# Designing an antibody Fv against a Micromonospora DUF2795 protein

A helical arginine, long and positively charged, sat among the residues that an antibody Fv faced on this DUF2795 domain-containing protein from Micromonospora. Every structure and verdict here came from computation, and no affinity was measured.

Target sequence (possibly one domain): MATLVRQATPTSAHPPPTRAEKTLMTVTRTELAVHVEAAFTTGPATRDRILAHAAGSHARPEIIAVLQALPDKPYPTIRNLWYELGHVPIGS

Starting Fv: VH: EVKLEESGGGLVQPGGSMKLSCATSGFNFDDYAMDWVRQSPEKGLEWVAEIEPKKISEATYYAESVKGRFTISRDDSKRRVYLQMNTLRAEDTGIYYCTGFDMNIFAIAYWGQGTLVTVSA VL: DVVMTQTPLSLPVSLGNQASISCRSSQSVQTSLGDYMFHWYLQKPGQSPKLLIYKASNRYSGVPDRFSGSGSGTDFTLKISRVEAEDLGVYFCSQTFLKPYTFGSGTKLEIK

Numbering ran sequentially along each chain. Changed residues belong to the antibody, and their contact partners to the target.

## Light-chain S32->G

S32, in CDR-L1, touched target P71 and hydrogen-bonded to K73 and E84. Replacing it with glycine improved predicted binding, and this mutant became the current lead. Only the backbone bond to E84 remained, so the contacts did not explain the gain.

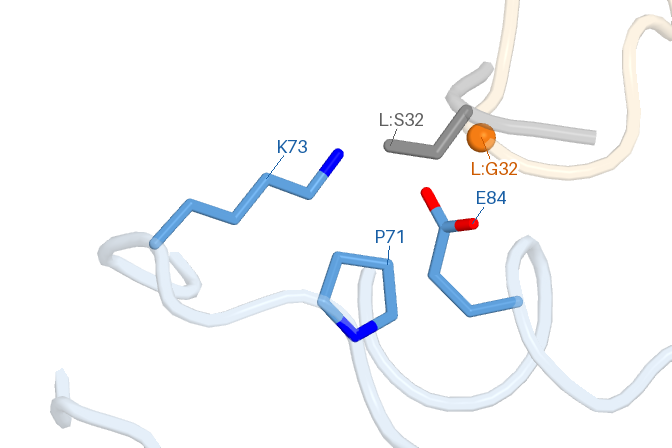
Light-chain S32->G beside P71, K73 and E84, with the old side chain gray, the new one orange and target residues blue. Each close-up shows one of several predicted models, with close polar atoms joined by dashes; the text goes by what most predictions agree on, which may be fewer bonds.

## Heavy-chain D31->E, N104->F and F106->W

D31 in CDR-H1 lay against target I90. In CDR-H3, N104 hydrogen-bonded to R29, and F106 rested on R79, W82 and Y83. The predicted effect was strongly negative. The mutant could not be placed reliably on the target; crowding by larger side chains was possible, but no single change could be blamed.

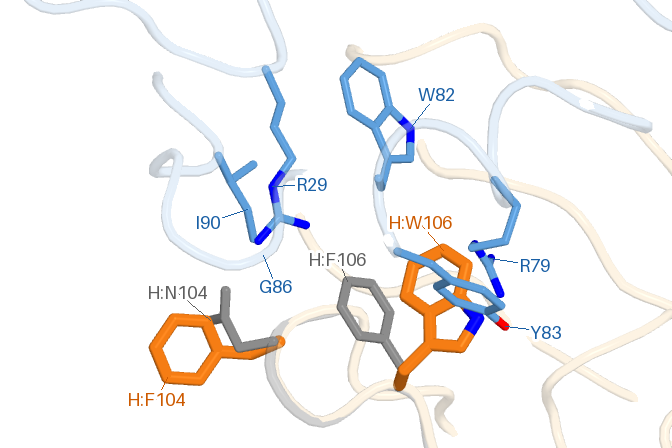
Heavy-chain F106->W and N104->F, overlaid on the earlier pose, with target R29, R79, W82, Y83, G86 and I90.

## Heavy-chain E52->Q

E52, in CDR-H2, formed a salt bridge with target R79. Predicted binding was greatly reduced. Glutamine still hydrogen-bonded to the arginine and is similar in size, which pointed to the lost negative charge as the cause.

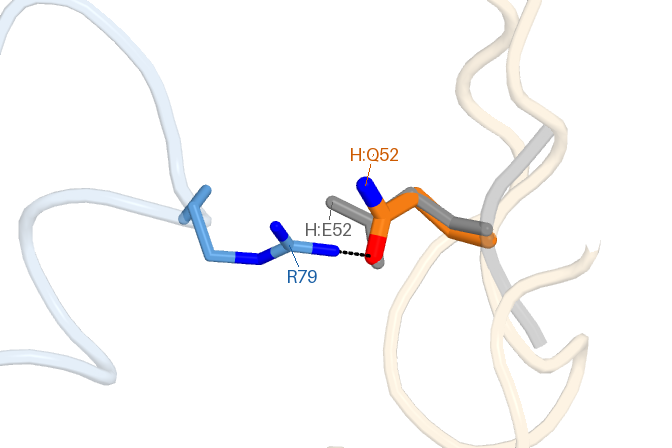
Heavy-chain E52->Q beside target R79.

## Light-chain K99->Y

K99, in CDR-L3, held its positive charge near target R79. With tyrosine, predicted binding improved, giving a new lead. The ring settled against T77, while heavy-chain I56 lost contact with R29 and heavy-chain F106 with R79. Relief of charge repulsion was the likely benefit.

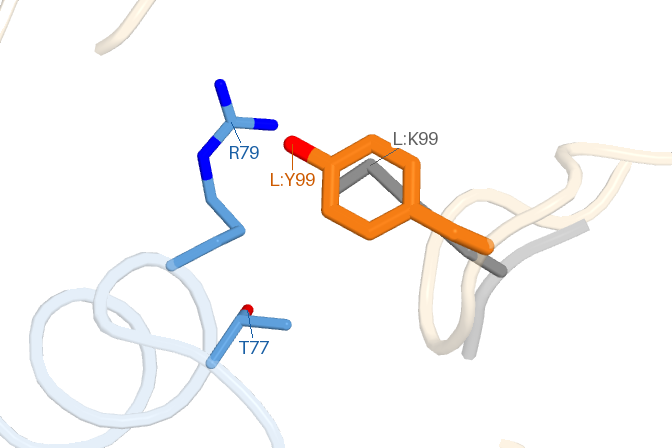
Light-chain K99->Y with target T77 and R79.

## Light-chain L33->I, T96->V and Y101->I

L33 in CDR-L1 met target E84 through packing and a backbone hydrogen bond. In CDR-L3, the T96 backbone bonded to Y83, and Y101 hydrogen-bonded to R79. The predicted effect was positive, and all three changes were carried forward. I33 and V96 kept their predecessors' contacts, whereas I101 had no consistent partner. The tyrosine's bond was apparently expendable, but the source of the gain was unclear.

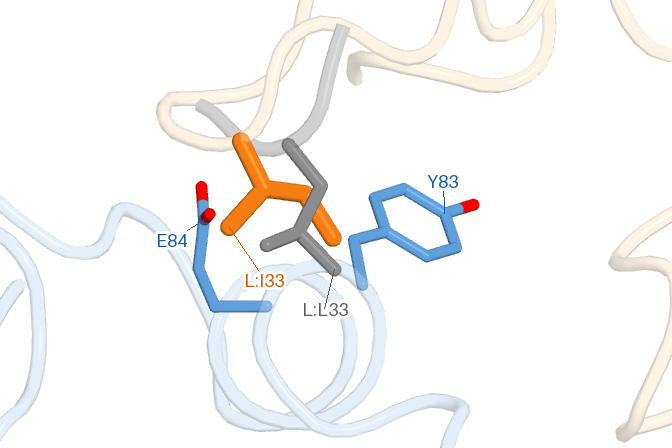
Light-chain L33->I with target Y83 and E84.

## Heavy-chain E52->D and S57->T, light-chain F97->H

In CDR-H2, E52 paired with target R79 and S57 touched I78. F97, in CDR-L3, leaned on Y83 and bonded to N80 through its backbone. Predicted binding was essentially unchanged, so the current lead stood. D52 preserved the salt bridge, T57 additionally reached E37, and H97 kept only the backbone bond. The shorter acid seemed adequate, although gains and losses may have cancelled.

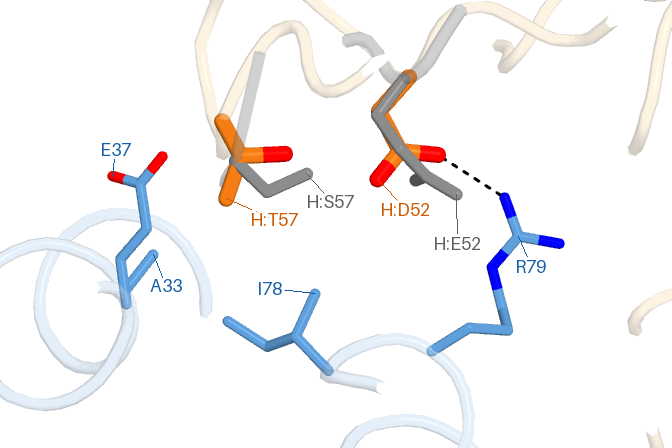
Heavy-chain S57->T and E52->D with target A33, E37, I78 and R79.

## Light-chain F97->L, L98->Y and Y99->E

These CDR-L3 neighbors contacted target N80 and Y83 (F97), P76 (L98) and T77 (Y99). Together the changes reduced predicted binding. L97 retained its partners, but Y98 and E99 found none, and heavy-chain I56 came away from I90. Lost packing along the target's P76–T77 loop may have contributed.

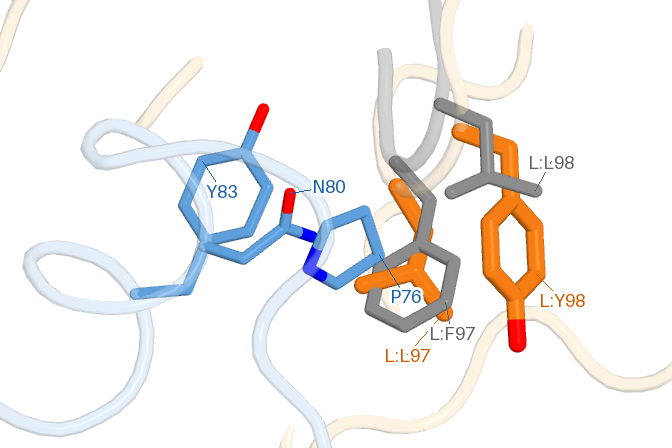
Light-chain F97->L and L98->Y with target P76, N80 and Y83.

## Heavy-chain K55->N, light-chain V96->H and F97->W

K55, in CDR-H2, hydrogen-bonded to the target G91 backbone and touched S92. V96 bonded to Y83, and F97 met N80 and Y83. This mutant had a negative predicted effect. N55 exchanged the target's tail for a backbone bond to T30, H96 kept its bond, and W97 added packing on N80. Releasing the tail was one plausible cost, though it was not tested alone.

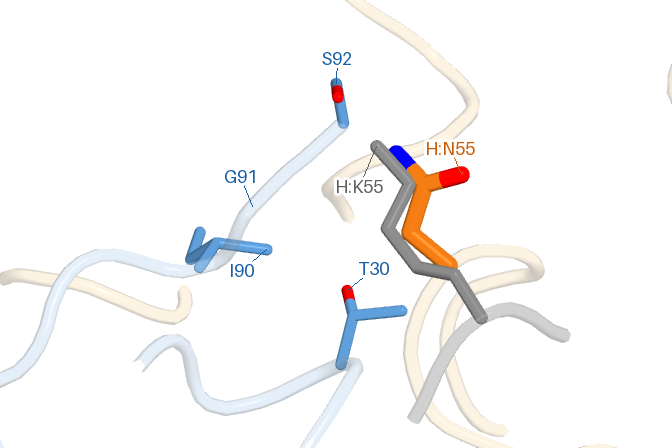
Heavy-chain K55->N with target T30, I90, G91 and S92.

## Light-chain I33->V

I33 lay against target E84 and bonded to it through the backbone. Valine left predicted binding about the same and was not adopted. Both interactions survived, suggesting that the extra methylene mattered little.

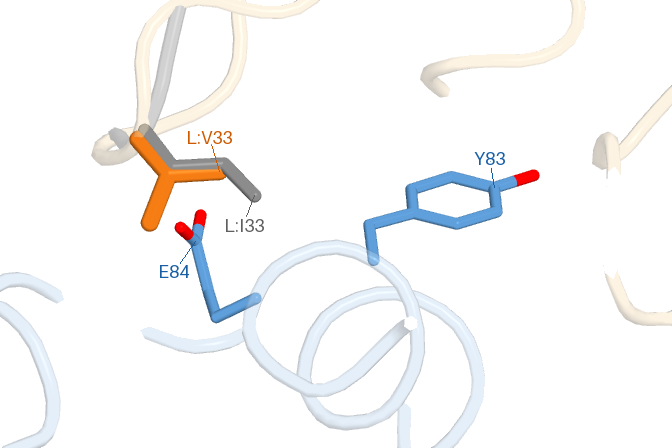
Light-chain I33->V with target Y83 and E84.

## Heavy-chain E50->Y and S57->K, light-chain L98->K

E50, in CDR-H2, formed a salt bridge with target R79, while S57 touched I78 and L98 touched P76. Predicted binding was sharply reduced. Y50 merely lay against R79, K57 moved to A33, V34 and E37, and K98 had no stable contact. Heavy-chain D35 picked up a salt bridge to R79 amid other rearrangements. Removing an acid while adding lysines probably suited this arginine-bearing site poorly.

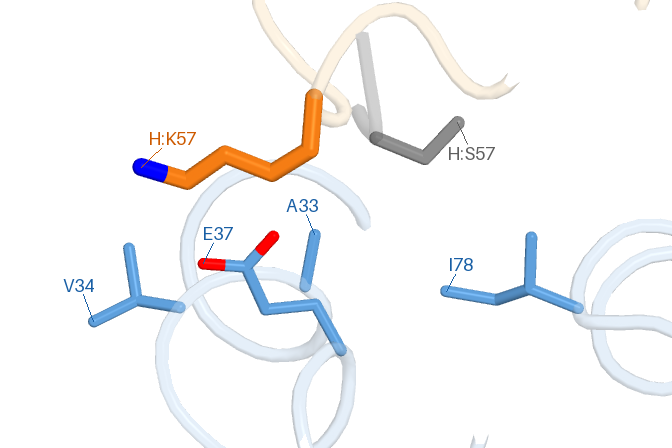
Heavy-chain S57->K with target A33, V34, E37 and I78.

## Light-chain G32->S

G32 offered target E84 only a backbone hydrogen bond. Restoring serine had a neutral predicted effect, and glycine stayed. Contacts with P71 and K73 returned without evident benefit, so glycine's earlier advantage may have depended on the surrounding sequence.

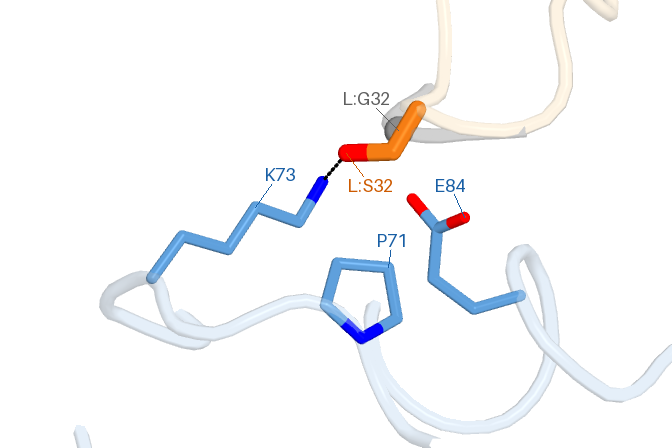
Light-chain G32->S with target P71, K73 and E84.

## Heavy-chain F106->V

In the current lead, F106 spanned target W82, Y83 and G86. The predicted effect of valine was large and negative. It reached only Y83, and heavy-chain I56 also lost I90. A short, branched side chain probably could not cover this aromatic patch as the phenyl ring did.

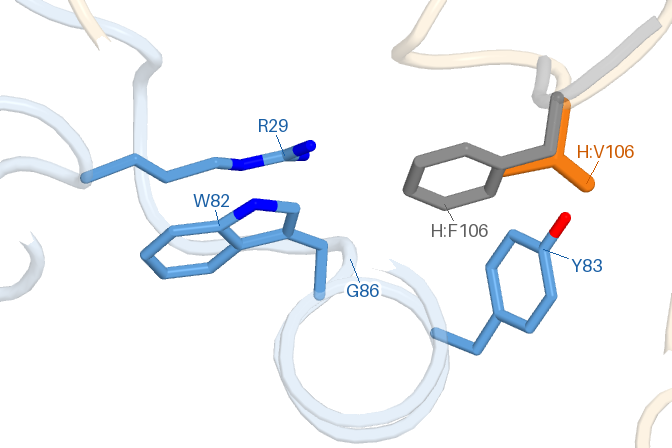
Heavy-chain F106->V with target R29, W82, Y83 and G86.

## Light-chain Y99->T

Y99 rested on target T77. Predicted binding was unchanged with threonine, and the current lead was kept. T99 touched R79 instead, supporting the idea that removing lysine had mattered more than adding a ring. Contacts around R79 also shifted and heavy-chain E52 lost its salt bridge, so that pairing was not always indispensable.

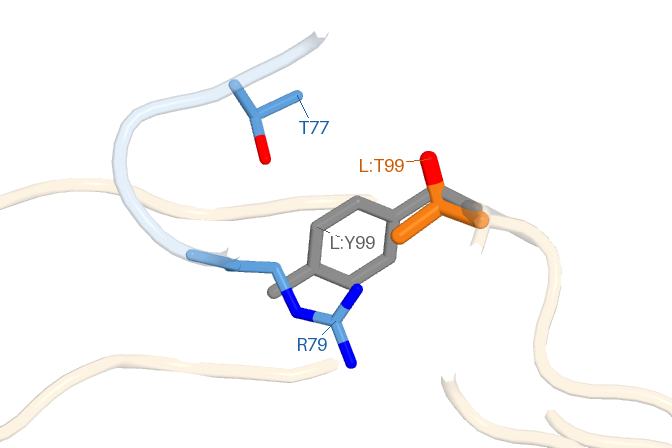
Light-chain Y99->T with target T77 and R79.

## Heavy-chain E50->M, light-chain M37->R and F97->R

E50 paired with target R79, M37 in CDR-L1 lay on Y83, and F97 contacted Y83 and N80. The combination greatly reduced predicted binding. M50 touched T77 and R79, the new light-chain R37 bonded to the Y83 backbone, and light-chain R97 paired with E84 but sat near positive K73. Heavy-chain D35 again bridged to R79, while contacts with I90 and G91 disappeared. The lost acid, added positive charge and lost Y83 packing could all have contributed.

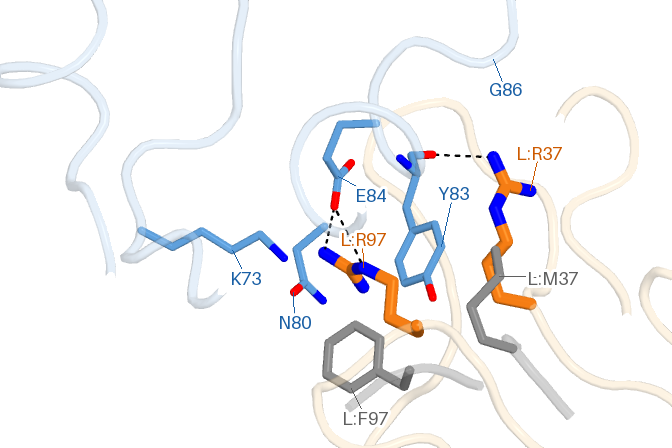
Light-chain F97->R and M37->R with target K73, N80, Y83, E84 and G86.

## Light-chain V96->N

V96 hydrogen-bonded to target Y83 through its backbone. Asparagine made no real difference to predicted binding and was not retained. The bond persisted, as it had with threonine and histidine, presumably because it did not involve the side chain.

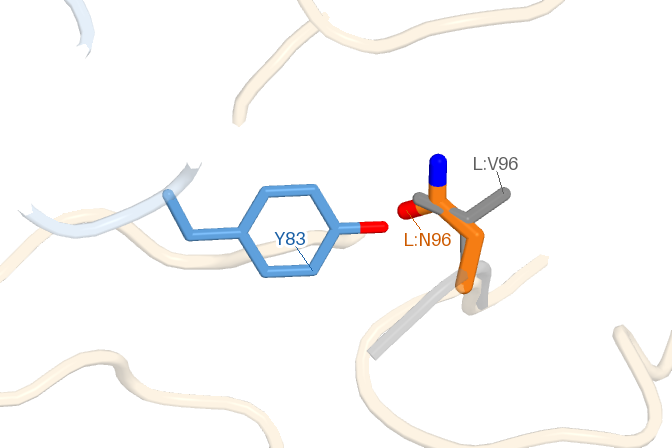
Light-chain V96->N beside target Y83.

## Heavy-chain F106->N, light-chain M37->I and F97->V

All three original side chains touched target Y83; F106 also covered W82 and G86, and the F97 backbone bonded to N80. Predicted binding was reduced. N106 and I37 reached only Y83, V97 kept just its backbone bond, and heavy-chain N104 lost its bond to R29. Thinner coverage of the aromatic patch was a likely cause, consistent with F106->V.

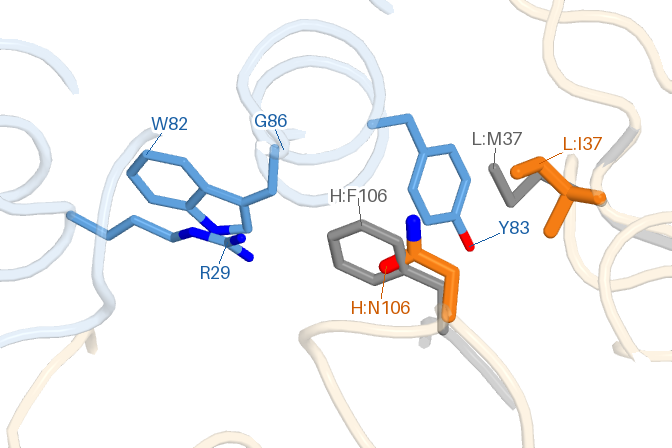
Heavy-chain F106->N and light-chain M37->I with target R29, W82, Y83 and G86.

## The final design

The best design carried light-chain S32->G, L33->I, T96->V, K99->Y and Y101->I, with the heavy chain unaltered. Its predicted binding was greatly improved over the start, and its interface was modelled with confidence.

Final Fv: VH: EVKLEESGGGLVQPGGSMKLSCATSGFNFDDYAMDWVRQSPEKGLEWVAEIEPKKISEATYYAESVKGRFTISRDDSKRRVYLQMNTLRAEDTGIYYCTGFDMNIFAIAYWGQGTLVTVSA VL: DVVMTQTPLSLPVSLGNQASISCRSSQSVQTGIGDYMFHWYLQKPGQSPKLLIYKASNRYSGVPDRFSGSGSGTDFTLKISRVEAEDLGVYFCSQVFLYPITFGSGTKLEIK

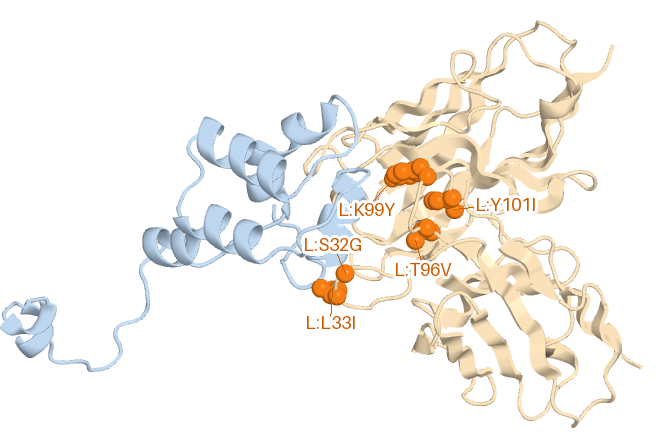
The final complex, with the target pale blue, the antibody pale orange and the changed side chains as orange spheres.

## What the target wants

The predictions favored acids at heavy-chain 50 and 52 facing target R79, with the clearest evidence at 52, and an uncharged residue at light-chain 99. Over target W82 and Y83 they favored phenylalanine at heavy-chain 106. Light-chain M37 and F97 also packed against Y83, light-chain L98 covered P76, and heavy-chain K55 and N104 bonded to G91 and R29, though none of these was tested alone.

Light-chain 32, 33 and 96 supplied backbone bonds to target E84 or Y83 and tolerated the small or medium uncharged side chains tried. The models argued against placing positive charge near R79, removing the acids around it, or shrinking the side chain at heavy-chain 106.